# Walking a Small Helical Binder Across a Flavobacterium Protein

The target was a cation-binding protein from Flavobacterium; the sequence below may be one domain of it. The binder was a minibinder of 66 residues.

Target sequence: MNLEKTLIKKENLGNLEKVLNSLHSDHQHSLELCWAIRVGIKQKIDPDRIKNYADWYYSNELAAHFEMEKEHIFPILGMENELVKKALTLQRKIKKHFTKNILIEKSLSRIEEDLEILIRFEERNIFAFIRNKMPSNQIIASLKNYSPEPNSQQWNDRFWQ

Starting binder sequence: MSNRRRYMLIYFQFELFAAQDGPVSPATRERLRRLAREMEAAYRAGELTDEEYENVMRAYNRIMRK

The predicted pose of the binder on its target:
Amino acid sequence: MNLEKTLIKKENLGNLEKVLNSLHSDHQHSLELCWAIRVGIKQKIDPDRIKNYADWYYSNELAAHFEMEKEHIFPILGMENELVKKALTLQRKIKKHFTKNILIEKSLSRIEEDLEILIRFEERNIFAFIRNKMPSNQIIASLKNYSPEPNSQQWNDRFWQ
Amino acid sequence: MSNRRRYMLIYFQFELFAAQDGPVSPATRERLRRLAREMEAAYRAGELTDEEYENVMRAYNRIMRK
């Protein structure tokens, strides 16, 4: 009895960490974009090359990540929660920067600044809130074989490397 | 991406709201009903095991009984 209950608790903690690690992995890819933009601007890479990467990343990764957060993460805190309102405001600002067709280097700089701010804010505040809200004894069902899908997307023009 | 990550996130929502004292708002109830229909469709499609679906619906029913 006690051993079985202990094993169930370990599985629950593992499942939470798998979900949070998966979200953190998305964030690390976004921080790589932020780094690539900073390097590209500093090394005077053609802004169109930087913009092409940023737009590709937005279309293939970031837009879906934002929608997943709005549907599945932010409602955990509640859509009236002040942390959620701040995150949504940053998401809207970032989306707006991606629509700019002029002053590309300035919009790229805004993207990397605001995206890094958003990611740090989410990990420090929103993930912390979720972890503290989750009872330590709660049993999370057997999605224990969850694995992130292999990342099959690649960008060829890796100008920041 | 993966459907399994989405299912895990939906189940997390059910467990978190089930552990909450008192009823959820009407807007939340309607949103959770939509997510429960998505999980049922996933189960009928063979994307959830019997045990997984039973656990998901147990948490959901705890919310709706409040």
């Amino acid at each position: 009895m006690n051993l079985e209950k202990t094993l169930i608790k370990k599985e629950n903690l593992g499942n939470l960490e798998k979900v949070l690690n998966s979200l953190h992995s998305d964030h690390q890819h976004s921080l790589e974009l932020c780094w690539a933009i900073r390097v590209g601007i500093k090394q005077k890479i053609d802004p169109d090359r930087i913009k092409n990467y940023a737009d590709w990343y937005y279309s293939n990764e970031l837009a879906a990540h934002f929608e997943m957060e709005k549907e599945h993460i932010f409602p955990i805190l509640g859509m009236e929660n002040e942390l959620v309102k701040k995150a949504l405001t940053l998401q809207r600002k970032i989306k707006k920067h991606f629509t700019k067709n002029i002053l590309i280097e300035k919009s790229l700089s805004r993207i990397e600044e605001d995206l890094e701010i958003l990611i740090r804010f989410e990990e420090r505040n929103i993930f912390a809130f979720i972890r503290n809200k989750m009872p330590s004894n709660q049993i999370i069902a057997s999605l224990k074989n969850y694995s992130p899908e292999p990342n099959s997307q690649q960008w060829n023009d890796r100008f920041w490397q | 991406m993966s459907n399994r990550r989405r299912y895990m996130l939906i189940y997390f929502q059910f467990e978190l709201f089930a552990a909450q004292d008192g009823p959820v708002s009407p807007a939340t109830r309607e949103r959770l009903r939509r997510l429960a229909r998505e999980m049922e469709a996933a189960y009928r499609a063979g994307e959830l095991t019997d045990e997984e679906y039973e656990n998901v619906m147990r948490a959901y029913n705890r919310i709706m009984r409040k």

The starting binder lay mostly along its first helix (helix 1), against a target surface of mixed character. Target Leu16, Val19 and Ile76 offered nonpolar surface, Ser22 and His72 offered hydrogen-bonding groups, and Asp26 offered a negative charge. Binder helices 2 and 3 added a few contacts at the edges.

Each variant carried one or more replacements in the incumbent, the best design so far. A variant predicted to bind better became the new incumbent; otherwise the incumbent stayed. Structures and outcomes alike were computed by a prediction model, and no experiment has confirmed them.

## Phe12→Trp

Phe12, in the middle of helix 1, packed on target Leu16, Val19 and Ile140. This variant exchanged one aromatic side chain for a larger one.

By the model's reckoning, the Phe12→Trp variant was a weaker binder than the incumbent, which stayed in place. Trp12 kept Leu16 and reached Ile76 and Ile130, but lost Val19 and Ile140. The bulkier ring probably suited this nonpolar surface less well.

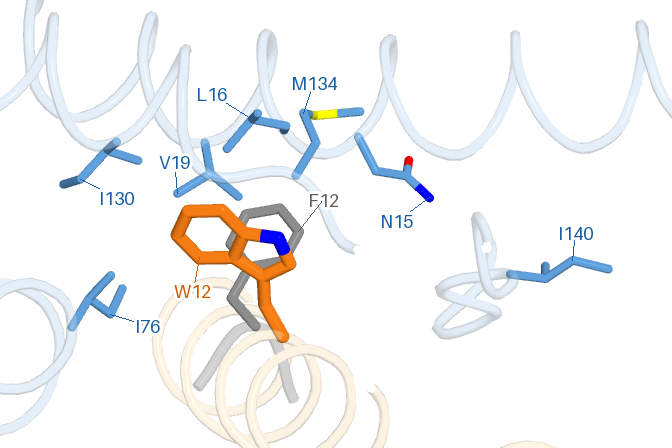
Phe12→Trp, with the old side chain in gray, the new one in orange, and target residues including Leu16, Val19, Ile76 and Ile130 in blue. These views use one predicted model apiece and draw its polar contacts as dashes; the text goes by what most predictions agree on, which may be fewer bonds.

## Arg5→Ser

Arg5, near the start of helix 1, hydrogen-bonded to target Ser22, formed a salt bridge (a pairing of opposite charges) with Asp26, and packed on Tyr146. Serine is small and uncharged.

Annotation: Arg5→Ser, probably a much worse binder. The incumbent stayed. The model could not place this variant with confidence, so there were no new contacts to read. The likely reason is the lost positive charge, which left Asp26 without its partner.

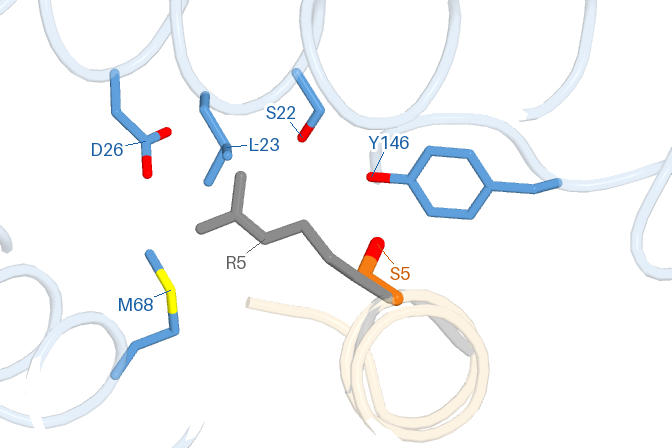
Arg5→Ser, laid onto the earlier design's pose, with target Ser22, Asp26 and Tyr146 among the residues drawn.

## Glu15→Gln

Glu15, further along helix 1, hydrogen-bonded to target Gln138 and packed on Ile140. Glutamine is nearly the same size but carries no charge.

My guess, following the prediction, is that Glu15→Gln strengthened binding, and this variant became the incumbent. Gln15 kept Ile140, added Ala141, and hydrogen-bonded to the Ala141 backbone, a bond that binder Tyr11 gave up. A neutral side chain may simply have been easier to bury here than a charged one.

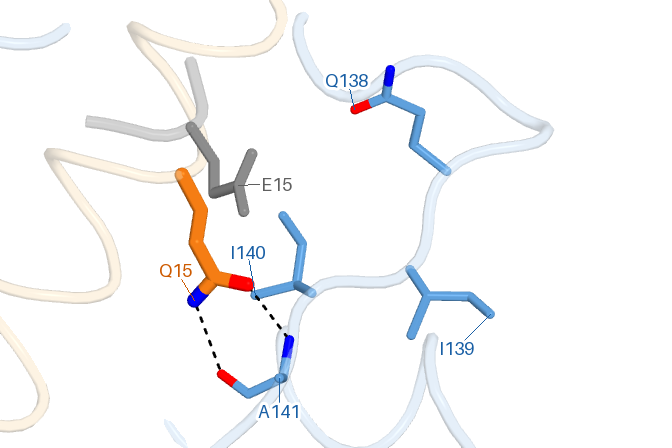
Glu15→Gln, with target Gln138, Ile140 and Ala141 among the residues drawn.

## Leu16→Lys

Binder Leu16, next along helix 1, packed on target Ile76 and Met134. The replacement put a long, positively charged side chain there.

Put simply, Leu16→Lys was predicted to make the binder stick to the target far less tightly, and the incumbent was kept. No reliable placement emerged. A charge set against nonpolar Ile76 and Met134 is the probable cause.

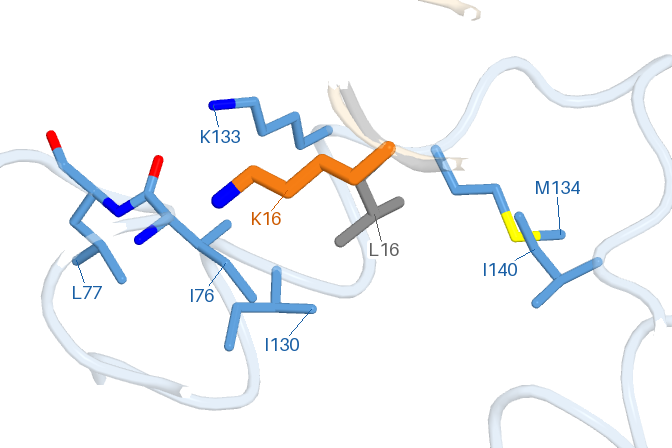
Leu16→Lys, laid onto the earlier design's pose, with target Ile76, Lys133 and Met134 among the residues drawn.

## Gln20→Leu

Gln20 sat in the loop after helix 1, where it hydrogen-bonded to target Lys133. Leucine is similar in size but nonpolar.

By the model's reckoning, the Gln20→Leu variant was a far weaker binder than the incumbent, which remained. Leu20 still packed on Lys133 but could not hydrogen-bond to it. Arg4 also lost its contacts with Leu143 and Lys144, and Gln15 its bond to the Ala141 backbone. The lost polarity probably contributed, though it may not explain so large a drop.

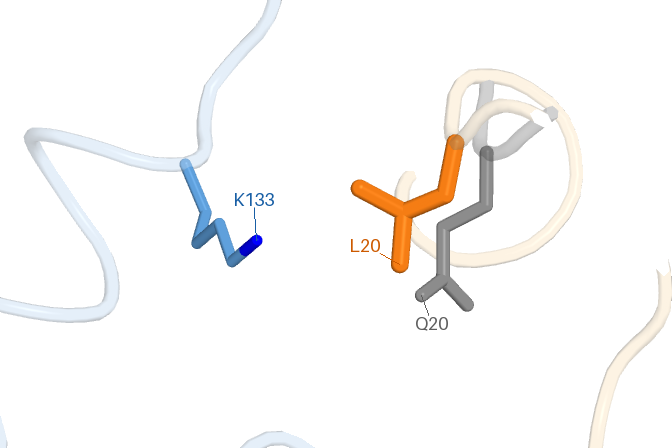
Gln20→Leu, with target Lys133 drawn.

## Arg6→Gln, Glu51→Trp and Arg62→Thr

Arg6, in helix 1, formed a salt bridge with target Glu71 and both hydrogen-bonded to and packed on His72. Glu51, in helix 3, formed a salt bridge with Lys144. Arg62, also in helix 3, had no steady target contact.

Annotation: Arg6→Gln with Glu51→Trp and Arg62→Thr, probably a worse binder. The incumbent stayed. Gln6 only packed on His72, Trp51 packed on Ala141 and Ser142, and Thr62 touched nothing steadily. Two salt bridges had gone, a plausible cost, but the trial cannot divide the blame.

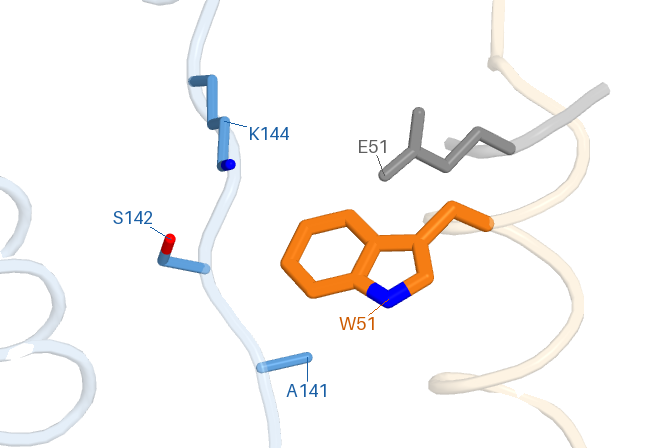
Glu51→Trp, with target Ala141, Ser142 and Lys144 drawn.

## Gln15→Val

Gln15 packed on target Ile140 and Ala141 and hydrogen-bonded to the Ala141 backbone. Valine is smaller and nonpolar.

My guess, again from the prediction, is that Gln15→Val left binding about unchanged, so the incumbent was retained. Val15 packed on Pro135 and Ile140, while Tyr11 took up the hydrogen bond to the Ala141 backbone. Nonpolar packing and that recovered bond may have offset what glutamine had supplied.

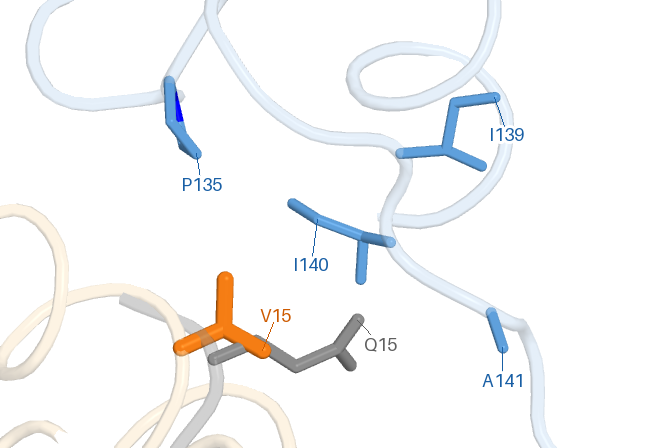
Gln15→Val, with target Pro135, Ile140 and Ala141 among the residues drawn.

## Arg6→Tyr, Gln15→Ile and Leu35→Tyr

Arg6 paired with target Glu71 and bonded to His72; Gln15 held Ile140 and Ala141; Leu35, in helix 2, made only slight contact with His72. All three were replaced together.

Put simply, this trio was predicted to make the binder stick to the target far less tightly. The incumbent stayed. With no dependable pose, there were no new contacts to compare. Losing the charge opposite Glu71 may have hurt, but no single replacement can be held responsible.

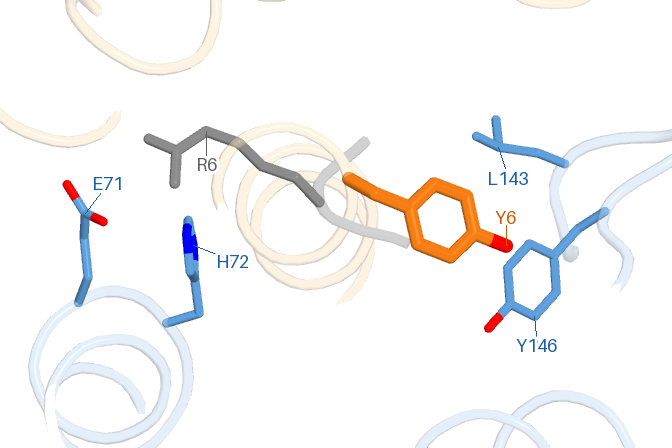
Arg6→Tyr, laid onto the earlier design's pose, with target Glu71 and His72 among the residues drawn.

## Arg5→Val

Arg5 still held target Ser22, Asp26 and Tyr146. This time the replacement was nonpolar.

By the model's reckoning, the Arg5→Val variant was a far weaker binder than the incumbent, which was kept. Again the binder could not be placed confidently. Valine and serine differ in polarity, but both lack arginine's charge, so the missing partner for Asp26 remains the likeliest explanation.

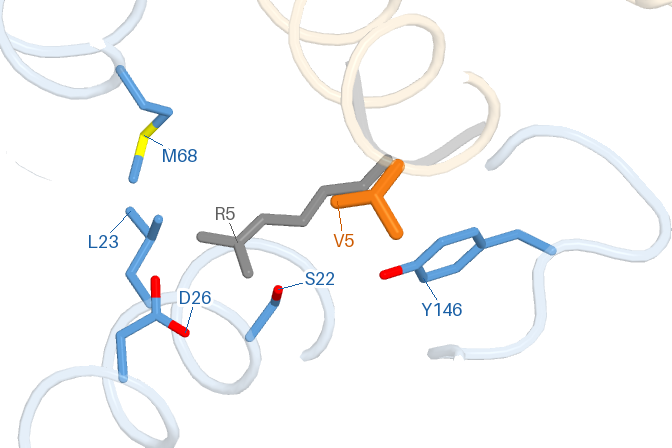
Arg5→Val, laid onto the earlier design's pose, with target Ser22, Asp26 and Tyr146 among the residues drawn.

## Leu9→Phe, Phe17→Asn and Glu52→Asp

Leu9 packed on target Met68 and His72. Phe17, near the end of helix 1, lightly touched Pro75 and Ile76. Glu52, in helix 3, packed on Leu143 and hydrogen-bonded to the Lys144 backbone.

Annotation: Leu9→Phe with Phe17→Asn and Glu52→Asp, probably a much worse binder. The incumbent stayed. The model found no trustworthy pose, and nothing here shows which replacement did the damage.

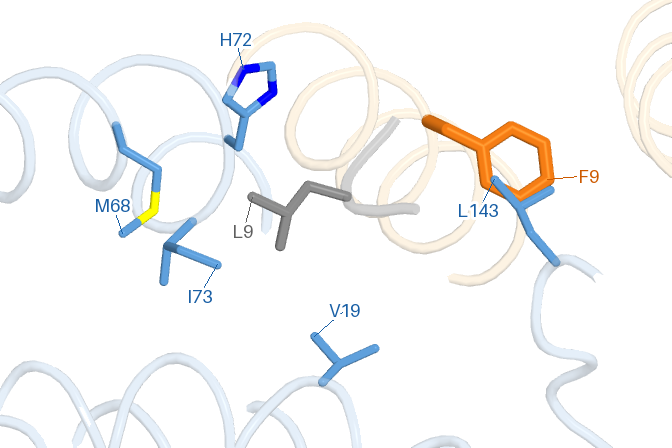
Leu9→Phe, laid onto the earlier design's pose, with target Met68, His72 and Ile73 among the residues drawn.

## Arg6→Glu, Glu52→Phe and Arg62→His

Arg6 again began with its salt bridge to target Glu71 and its contacts with His72. Glu52 held Leu143 and the Lys144 backbone, and Arg62 had no steady partner.

My guess, in line with the prediction, is that this trio weakened binding; the incumbent remained. The binder shifted on the target. Glu6 packed on Met68 and His72, while Phe52 and His62 made no steady contact. A negative charge near Glu71 was probably unwelcome, though the three effects cannot be separated.

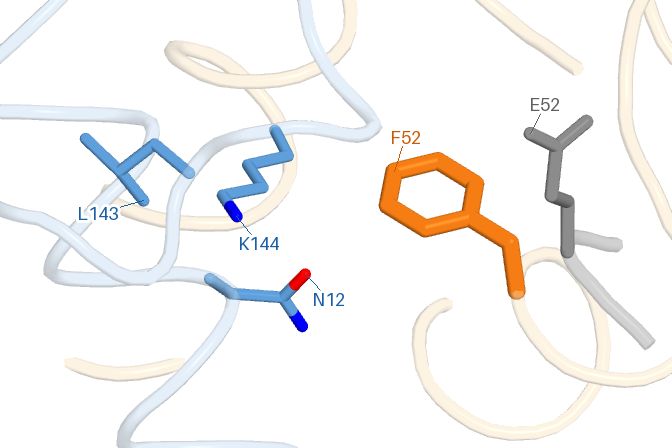
Glu52→Phe, with target Asn12, Leu143 and Lys144 drawn.

## Phe17→Met

Phe17 made only light contact with target Pro75 and Ile76. Methionine is also nonpolar, but without a ring.

Put simply, Phe17→Met was predicted to make the binder stick to the target more tightly, and it became the incumbent. Met17 packed on Ile76. Nearby, Phe12 gained Ile73, binder Leu16 gained Lys133, and Gln20 hydrogen-bonded to the Ile76 backbone. A slimmer nonpolar side chain may have fitted better here.

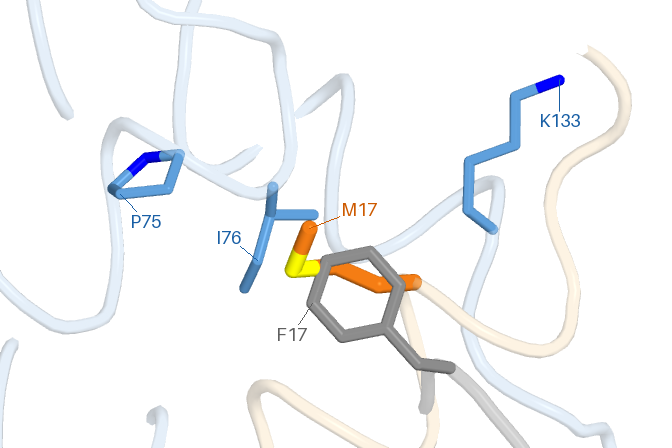
Phe17→Met, with target Pro75, Ile76 and Lys133 drawn.

## Leu9→Met

Leu9 packed on target Met68 and His72. The replacement was another nonpolar side chain, longer and unbranched.

By the model's reckoning, the Leu9→Met variant was about as good a binder as the incumbent, which stayed. Met9 kept both contacts and added Val19 and Leu23. The extra contacts brought no predicted gain, and the contacts do not show why.

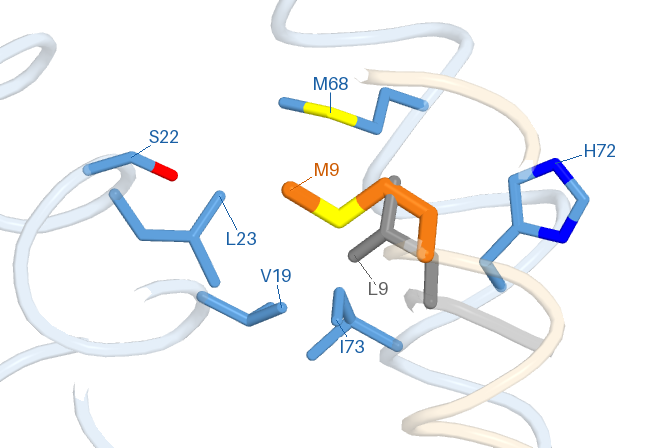
Leu9→Met, with target Val19, Leu23, Met68 and His72 among the residues drawn.

## Leu9→Ile, Tyr11→Leu and Gly22→Glu

Leu9 packed on target Met68 and His72, and Tyr11 packed on target Leu16. Gly22, in the loop after helix 1, had no steady target contact.

Annotation: Leu9→Ile with Tyr11→Leu and Gly22→Glu, probably a better binder. This variant became the incumbent. Ile9 kept the same two partners, Leu11 only grazed Asn15, and Glu22 touched nothing steadily. The contacts do not explain the gain, and the credit cannot be assigned.

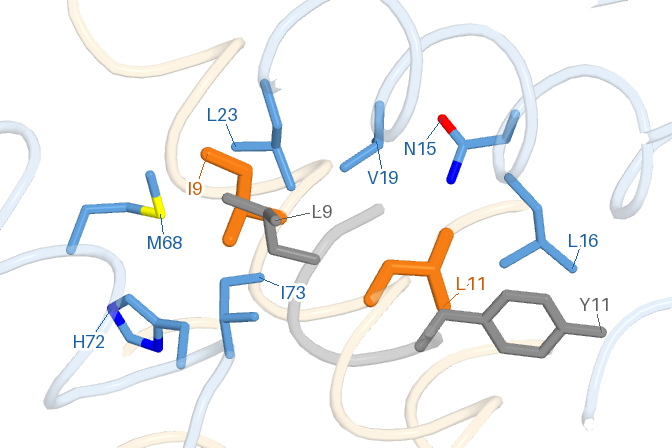
Leu9→Ile and Tyr11→Leu, with target Asn15, Leu16, Met68 and His72 among the residues drawn.

## Arg31→Trp

Arg31, in helix 2, had no steady target contact in the incumbent. Tryptophan brought a large aromatic side chain.

My guess, from the prediction, is that Arg31→Trp weakened binding greatly, and the incumbent was kept. Trp31 packed on target Glu71 and Pro75, yet Arg6 lost its hydrogen bond to His72. The bulk of the new side chain may have disturbed its surroundings.

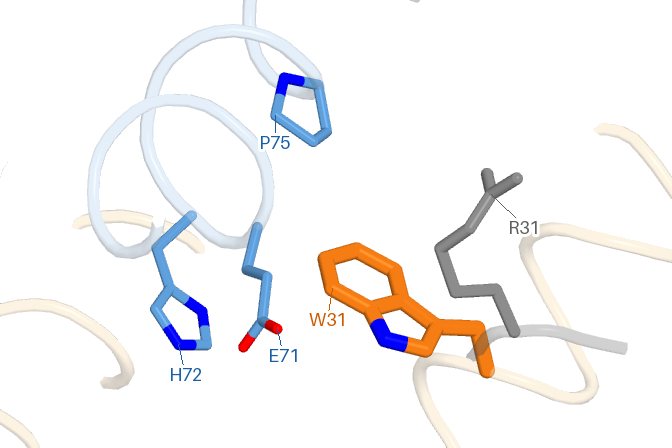
Arg31→Trp, with target Glu71, His72 and Pro75 drawn.

## Gln13→Ala, Asp21→Pro and Arg31→Trp

Gln13, in helix 1, hydrogen-bonded to target His72 and packed on His72 and Ile76. Asp21, in the following loop, and Arg31 had no steady target contact.

Put simply, this trio was predicted to make the binder stick to the target far less tightly, so the incumbent stayed. Ala13 kept only Ile76, and Pro21 touched nothing steadily. Trp31 packed on Glu71, His72 and Pro75 and hydrogen-bonded to the Glu71 backbone. Trp31 had been harmful alone, so it probably contributed; the other two shares are unknown.

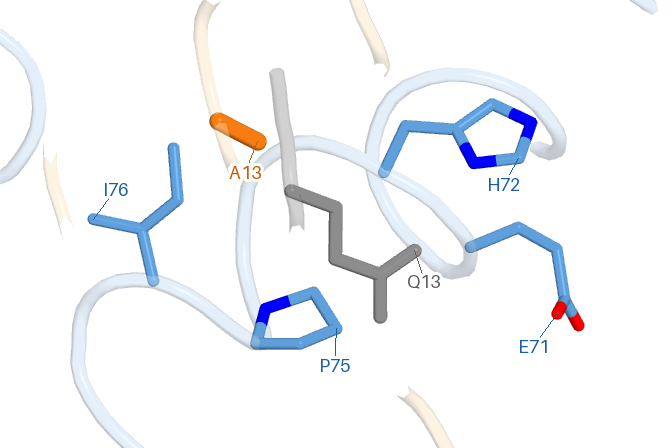
Gln13→Ala, with target Glu71, His72, Pro75 and Ile76 drawn.

## The final design

The overall best was the variant carrying Leu9→Ile, Tyr11→Leu and Gly22→Glu on top of Glu15→Gln and Phe17→Met. It was predicted to bind far better than the starting design.

Final binder sequence: MSNRRRYMIILFQFQLMAAQDEPVSPATRERLRRLAREMEAAYRAGELTDEEYENVMRAYNRIMRK

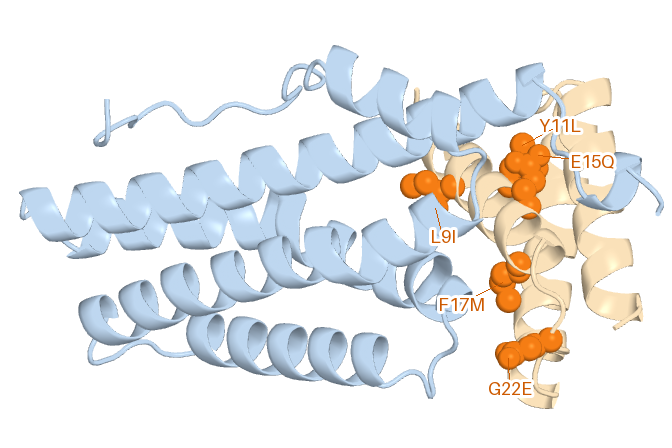
The whole final complex, with the target in pale blue, the binder in pale orange, and side chains that differ from the start as orange spheres.

## What this target wants from a binder

The predictions favored a first helix that matched charge with charge and nonpolar surface with nonpolar surface. Position 5 called for arginine, facing target Ser22 and Asp26; neither serine nor valine could stand in. Position 12 favored phenylalanine over tryptophan among target Leu16, Val19 and their nonpolar neighbors. Position 16 favored leucine against Ile76, and lysine there should be avoided.

Other positions had more latitude. Position 15 favored uncharged glutamine over glutamate, with valine about equal. Position 9 accepted leucine or methionine beside Met68 and His72; isoleucine arrived within a successful trio. Position 17 favored methionine over phenylalanine near Ile76.

At the edge, glutamine at position 20 was much preferred to leucine, and tryptophan at position 31 was best avoided even though it gained contacts. Arginine at position 6 looks worth keeping near Glu71 and His72, but its replacements were only tried in company. The same doubt covers glutamine at 13, glutamate at 52 and leucine at 11.